# Editing a minibinder against a SAV-6107-like HEPN domain

The target is a SAV-6107-like HEPN domain-containing protein from Actinomycetes.

Target sequence: MSATAVLDLLDRSRESLIDARHETTVDRRYQIAHLAALRAGAAVLAARSRPSARVRGMVTVWDLVPALAPELAEWSAVFARCASRRGRVSAREADDLLRDAERFLELVAHSLTR

Starting binder: SLEDEARAFIRELASSGVDDFDIDSDFSDFFSSVLSSSFGSDDDLSLDEYVRFLSFFLDLQSELLNFRARRRRRRR

Backbone model:
């Protein structure tokens, strides 16, 4: 995967975090924070991709991150819950996810730019 | 193209009832469904191909979130 693709995913994750930080609608803040985490996770996959690596079946970003970036594995568990989350999201839940997504992007950027 | 078909689907969803669409769970199911119909059970994706499709679909998810916001503003 090209360095341009990795940098673009990181930039879009940062854009999403800025958008989420300014979003007053609780559900949208949660959804945008989740999108930011997904973009950062995709950047990890893009940066750690090998020509011979194959993906079978219906795997998710959070299935793949632990294999490619074990140092980030605990974050996969944090964000995997978003897809199974049901019901209304509280302001606290949205703000917690936003903080988690911000921290994750920082760690991803450090891991990929070392 | 796969990208054109996915974009057309999102446009139709936005016009017909996107406000009831659960972006976190329903979009994940949509991504999985498109991959399944494009690649059979015997087909493998390279990780690069997977990431390319993922990046495109996350951009579509972003567009859907922005479209929903615009509709809410116009309806006030």
């Amino acid at each position: 995967m090209s360095a341009t693709a990795v940098l673009d995913l990181l930039d879009r994750s940062r854009e999403s975090l800025i958008d989420a930080r300014h979003e007053t609608t609780v559900d949208r803040r949660y959804q945008i924070a989740h999108l930011a985490a997904l973009r950062a996770g995709a950047a990890v996959l893009a940066a750690r991709s090998r020509p011979s690596a194959r993906v079978r079946g219906m795997v998710t970003v959070w299935d793949l991150v632990p294999a490619l970036a074990p140092e980030l594995a605990e974050w996969s568990a944090v964000f995997a819950r978003c897809a199974s989350r049901r019901g209304r999201v509280s302001a606290r839940e949205a703000d917690d996810l936003l903080r988690d997504a911000e921290r994750f992007l920082e760690l991803v950027a450090h891991s990929l730019t070392r | 193209s796969l990208e054109d078909e996915a974009r057309a689907f999102i446009r139709e969803l936005a016009s017909s009832g996107v406000d009831d669409f659960d972006i976190d769970s329903d979009f994940s199911d949509f991504f999985s469904s498109v991959l399944s119909s494009s690649f059979g059970s015997d087909d493998d994706l390279s990780l690069d191909e997977y990431v390319r499709f993922l990046s495109f679909f996350l951009d579509l998810q972003s567009e859907l979130l922005n479209f929903r916001a615009r509709r809410r503003r116009r309806r006030r």

All structures and effects on binding described here come from computed models of the complex, not from measurements.

1. The binder edits D24Y/S46W/L58N score far below the starting design, which remains the baseline. Originally D24 hydrogen-bonds to target H34, S46 is peripheral, and L58 rests against target L35, L38 and R39. The variant cannot be placed reliably, but a polar asparagine on that leucine-rich patch is one plausible problem.

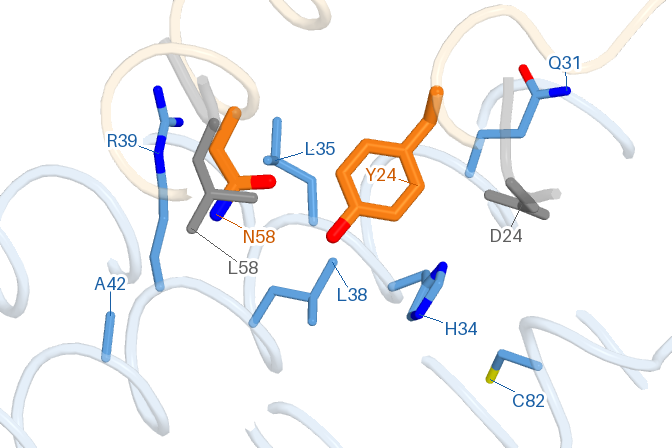
D24Y and L58N overlaid on the baseline pose near target H34, L35 and L38, with old side chains gray, new ones orange and target residues blue. Dashes in these pictures mark polar contacts in a single prediction; some don't hold up in repeat predictions, and the text doesn't count them.

2. With D44W/D48T/V51S, predicted affinity decreases. Tryptophan still lies along the target's R54–R56 loop but cannot form D44's salt bridge to R56. T48 loses the hydrogen bonds to target M1 and S49, and S51 only grazes target L45 and A46, where valine sat snugly. Any of these losses could contribute.

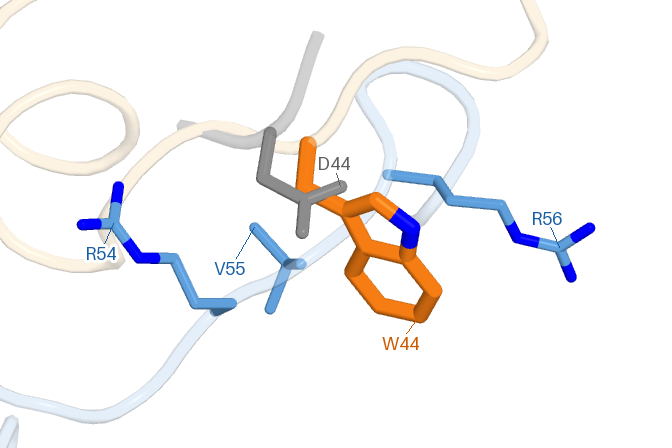
D44W beside target R54, V55 and R56.

3. D24N/V51I/L58A makes the modelled interaction much weaker. N24 lets go of target H34, and A58 is too short to reach target L35 and L38. I51 keeps valine's partners, although nearby binder L54 loses target A42, so the added bulk may matter too.

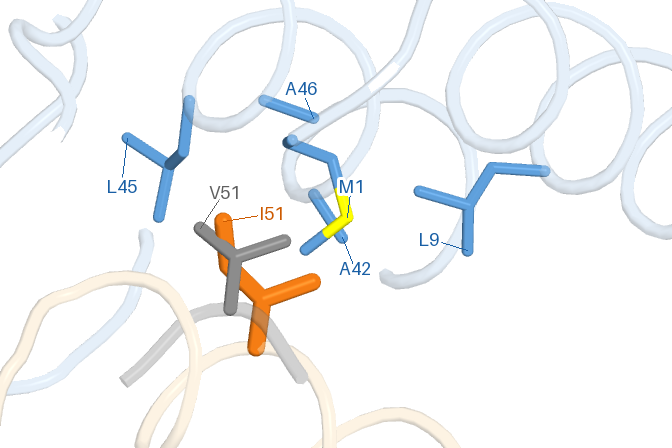
V51I among target M1, A42, L45 and A46.

4. S32T/Y50F/Q61D is far less likely to bind, by the model, and has no dependable pose. Phenylalanine keeps Y50's ring but lacks the hydroxyl to hydrogen-bond with the backbone of target V59, while D61 would bring a charge beside target L35. Neither effect can be separated from the edit at S32, which contacts target M58.

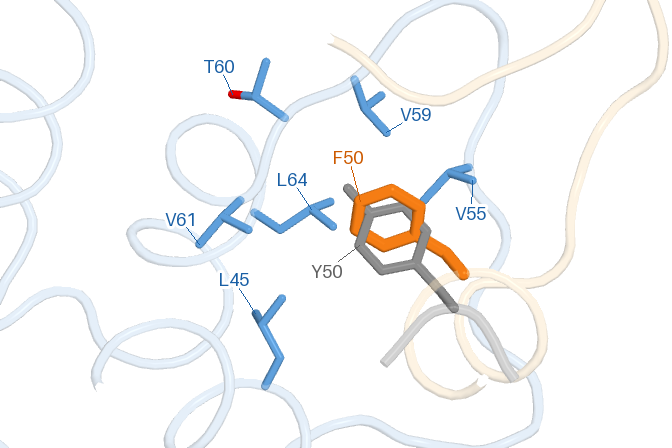
Y50F with target L45, V55, V59 and L64.

5. I23L/L58V/R72T is expected to hurt. Binder positions 23 and 72 stay marginal, and V58 still reaches target L35, L38 and R39, though perhaps with a poorer fit. Elsewhere, hydrogen bonds disappear between D24 and target H34, and between the L65 backbone and target R28.

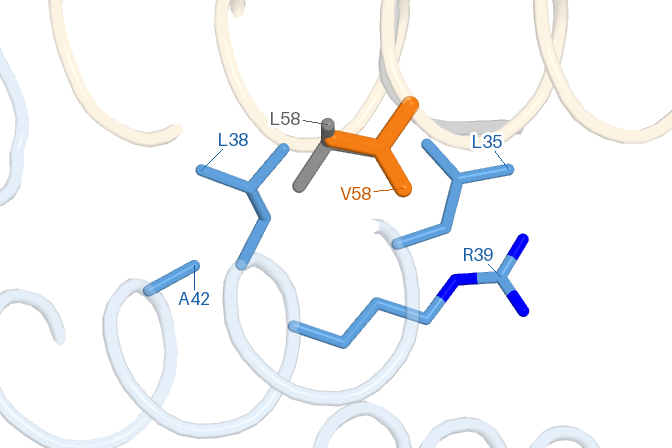
L58V against target L35, L38 and R39.

6. Predicted affinity decreases sharply with Y50V/V51H/R72Y, and no trustworthy pose emerges. In the baseline, Y50 fills a hydrophobic site formed by target L45, V55, V59 and L64. Valine probably leaves much of it empty, while H51 would put a larger, polar ring against target L45 and A46.

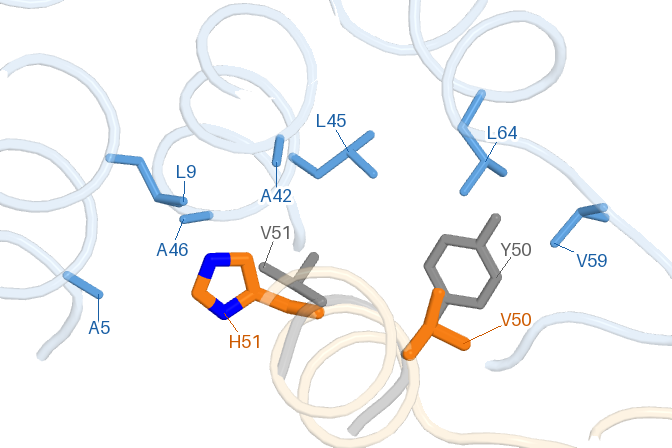
Y50V and V51H near target L45, A46, V59 and L64.

7. D44A/Y50E/L54K scores far below the baseline. The binder's placement is uncertain, but alanine cannot pair with target R56, and the other edits send charges toward nonpolar surfaces: the tyrosine site, and target A42 and V61 beneath binder L54. Stripping water from those charges is likely to be costly.

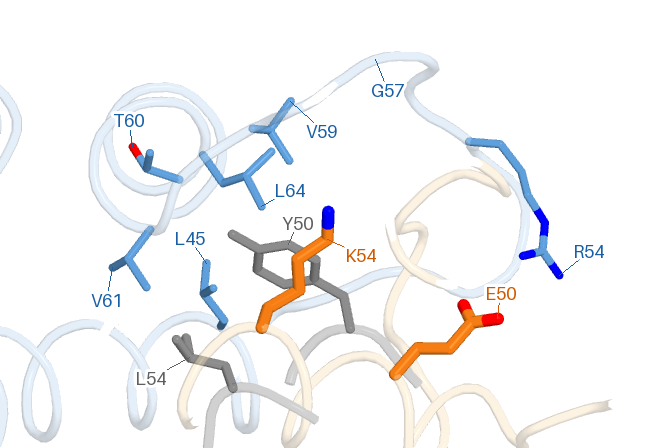
Y50E and L54K near target L45, V59, V61 and L64.

8. The modelled interaction gets weaker with D44E/D59E/L65Q. E59 preserves the salt bridges to target R12 and R39. E44 loses target R56, though binder D42 takes over that pairing. Q65 gives up both the packing against target Q31 and the backbone hydrogen bond to target R28, which may be harder to compensate for.

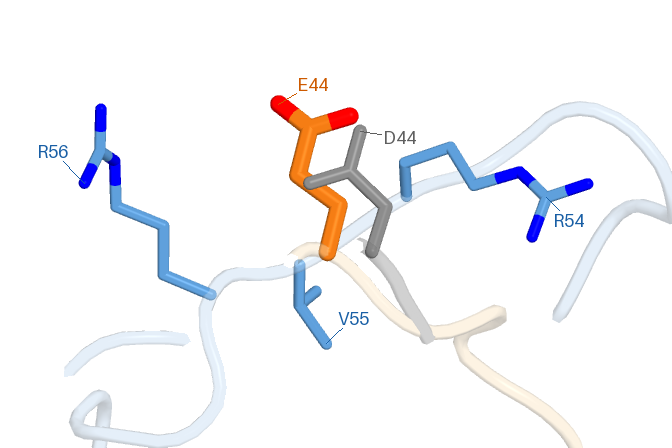
D44E alongside target R54, V55 and R56.

9. I23L/L47Y/L58V is less likely to bind, by the model. Y47 spreads onto target L45, R54 and L64, but the main-chain hydrogen bond that L47 makes with target A53 is gone, and binder Y50 no longer packs against target V59. The ring may disturb the local fit, though the accompanying edits, shared with variant 5, could also be responsible.

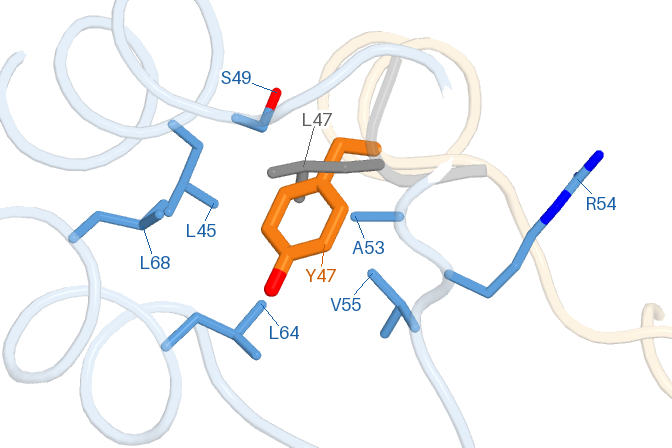
L47Y among target S49, A53, V55, L64 and L68.

10. S32N/L58V/Q61R scores below the baseline. R61 gains a hydrogen bond to target Q31, but N32 leaves target M58 and binder D24 loses its hydrogen bond to target H34. Every variant carrying L58V has fallen short, suggesting that leucine, longer and better suited to a helix, is preferable, although the edit is never tested alone.

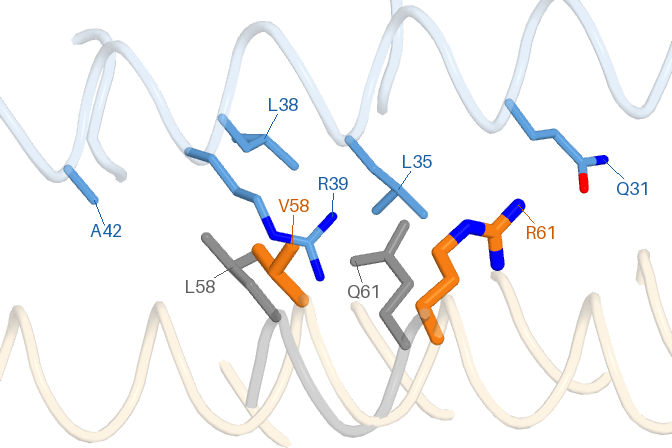
L58V and Q61R facing target Q31, L35, L38 and R39.

11. With E3Y/D26E/D48E, predicted affinity increases, and this variant becomes the baseline. The edited residues do not explain why: positions 3 and 26 have no lasting target contact before or after, and E48 stays against target M1 while losing aspartate's hydrogen bonds. The benefit may be indirect, since binder F21 now lies against target G87 and R88, and the D20 backbone hydrogen-bonds to target Q31.

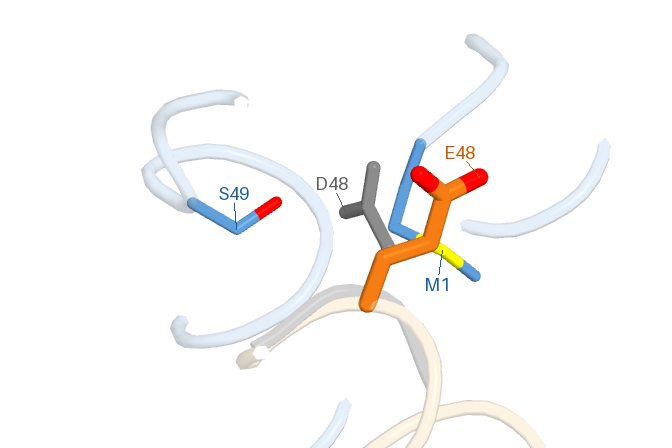
D48E next to target M1 and S49.

12. S28D/E48R/V51I is expected to hurt badly. D28 largely loses serine's contact with target A83, while R48 and I51 both touch target M1. Along the binder's third helix, Y50, L54 and L58 lose target L45, A42 and L35, respectively. The A42 loss echoes variant 3, hinting that isoleucine at 51 unsettles this helix's packing.

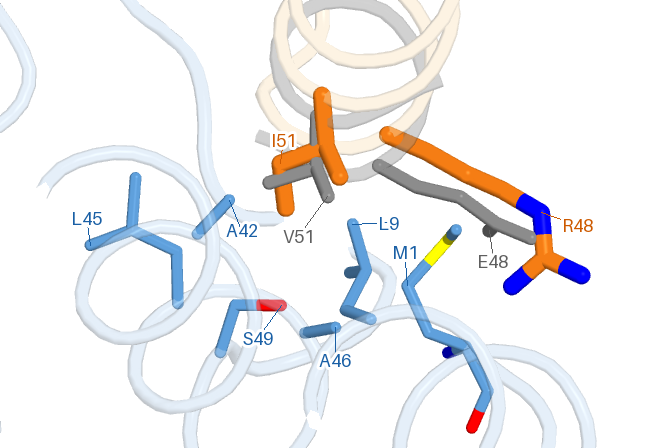
V51I and E48R near target M1, L45, A46 and S49.

13. For D24K/D29P/N66H, the modelled interaction gets much weaker. K24 loses target H34, P29 removes the baseline's salt bridge to target R86, and position 66 stays peripheral. Proline may also distort the binder's second helix, consistent with the loss of the contacts recently gained by its D20 and F21.

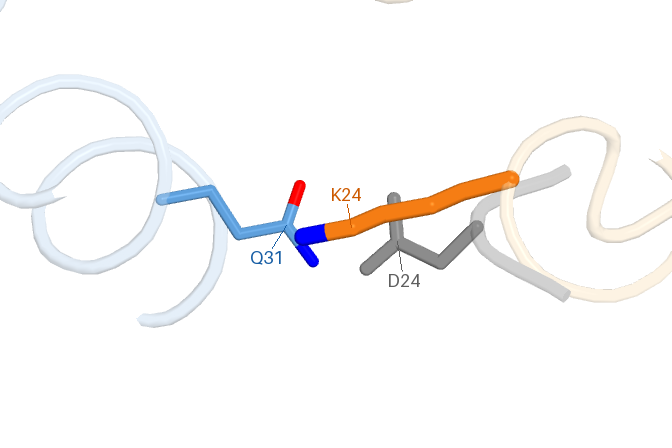
D24K near target Q31, with the baseline binder overlaid on the variant's pose.

14. F21N/L45W/L58P is much less likely to bind, by the model, which finds no convincing pose. N21 removes the ring that lies against target D27, G87 and R88. P58 probably disrupts the helix facing target L35 and L38, and W45 adds bulk where the binder's backbone pairs with target V55.

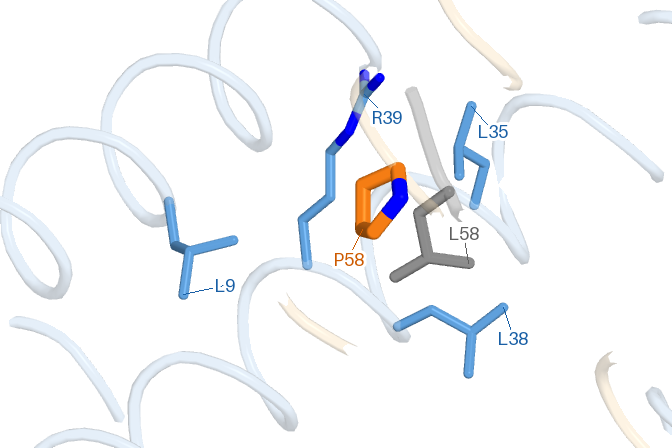
L58P opposite target L35, L38 and R39.

15. L45I/L54A/S62G lowers predicted affinity. I45 keeps the main-chain hydrogen bond to target V55, but A54 no longer reaches target A42 and V61. That lost hydrophobic packing is a likely cause, and glycine at 62, a position with little target contact, may loosen the helix.

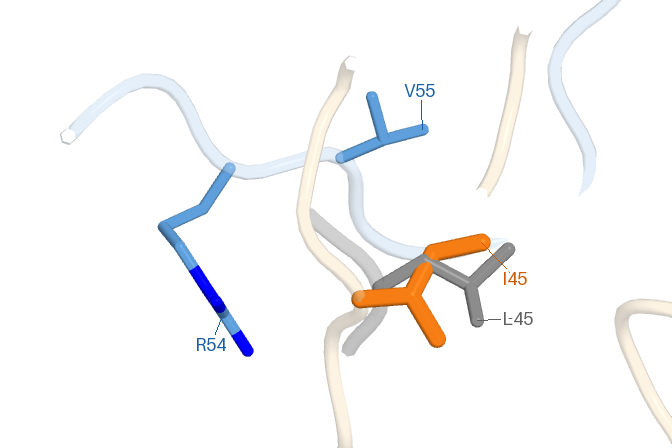
Binder L45I beside target R54 and V55.

16. I23V/S25A/L45I scores above the baseline and replaces it. V23 still only brushes target Q31, and I45 retains the backbone pairing with target V55. A25 loses serine's hydrogen bond to target R86 but stays against it, and binder E26 now forms a salt bridge to that arginine. This pairing and alanine's preference for helices may outweigh the loss of D44's salt bridge to target R56, though no single edit can be credited.

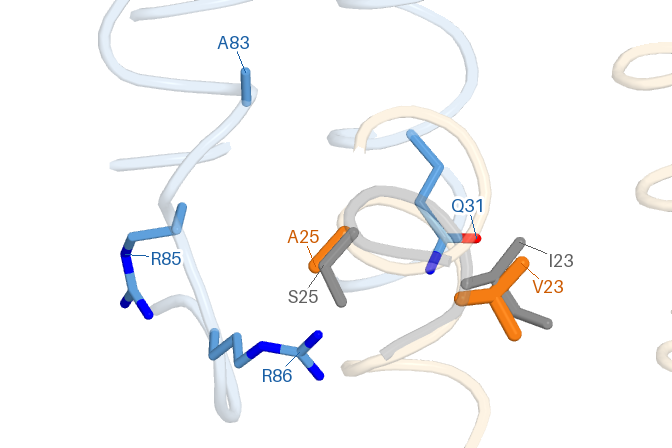
S25A and I23V with target Q31, A83, R85 and R86.

17. Predicted affinity decreases steeply with A6G/S28H/L54A. H28 leaves target A83, and A54 again loses target A42 and V61. The drop is larger than in variant 15, so the bulky histidine may add to the damage, as may a flexible glycine in the first helix, away from the target.

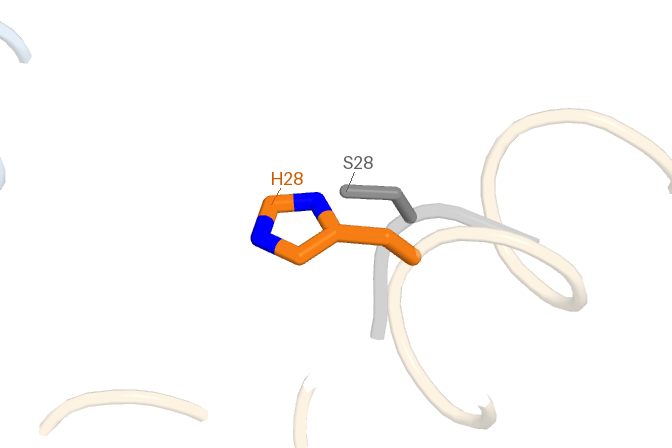
S28H, with the baseline binder overlaid on the variant's pose.

18. D24A/F39L/L58G is expected to hurt. A24 loses target H34 but makes a backbone hydrogen bond to target Q31, L39 just reaches target G57, and G58 surrenders nearly all of leucine's packing. The penalty is milder than for variant 3, which carries L58A, so side-chain size at 58 cannot alone explain these outcomes.

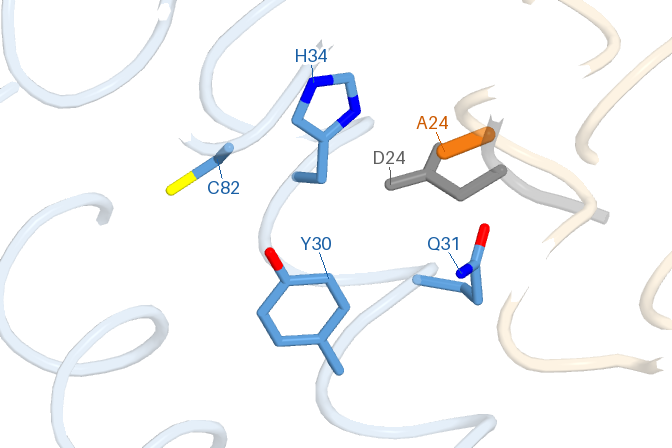
D24A among target Y30, Q31, H34 and C82.

19. D29W/Y50S/A69W scores far below the baseline, leaving the pose unresolved. W29 cannot form aspartate's salt bridge to target R86, and W69 may crowd target R28, where alanine fits. Serine is probably too short to fill Y50's site or to reproduce its hydrogen bonds to the backbone of target V59 and V61.

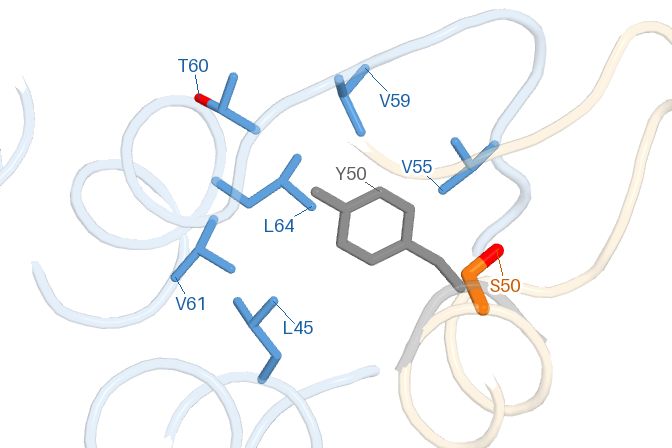
Y50S with target L45, V55, V59, V61 and L64.

The best design is variant 16, which carries E3Y/I23V/S25A/D26E/L45I/D48E. It scores far above the start, and its interface is predicted with confidence.

Final binder: SLYDEARAFIRELASSGVDDFDVDAEFSDFFSSVLSSSFGSDDDISLEEYVRFLSFFLDLQSELLNFRARRRRRRR

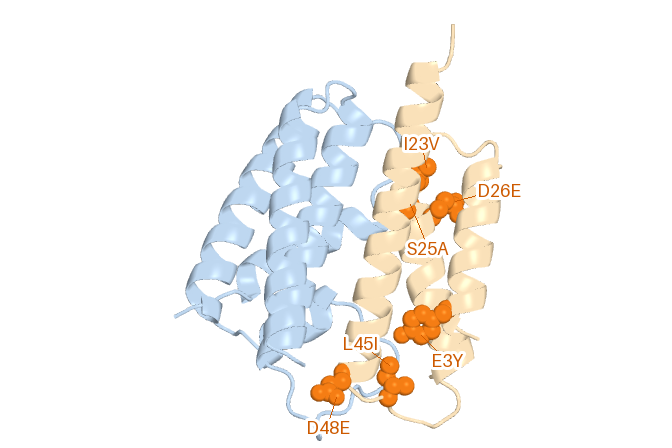
The final complex, with the target pale blue, the binder pale orange and side chains that differ from the start as orange spheres.

The predictions favor an intact hydrophobic face on the binder's third helix, though each preference is inferred from edits made in groups. Y50 supplies a ring for the site around target L45 and L64, plus a hydroxyl for the nearby backbone. Compact V51 suits target L45 and A46, while leucines at 47, 54 and 58 cover the surface around target V55, A42 and L38, respectively. Binder positions 45 and 47 also hold target V55 and A53 through backbone hydrogen bonds.

Around that core, the models favor acidic side chains facing arginines: binder E26 and D29 at target R86, and binder D59 at target R12 and R39. They also favor D24 for target H34, aromatic F21 against target G87 and R88, and small residues at binder positions 25 and 28. They argue against shrinking, enlarging or charging the core residues, and against putting proline or glycine into the helices.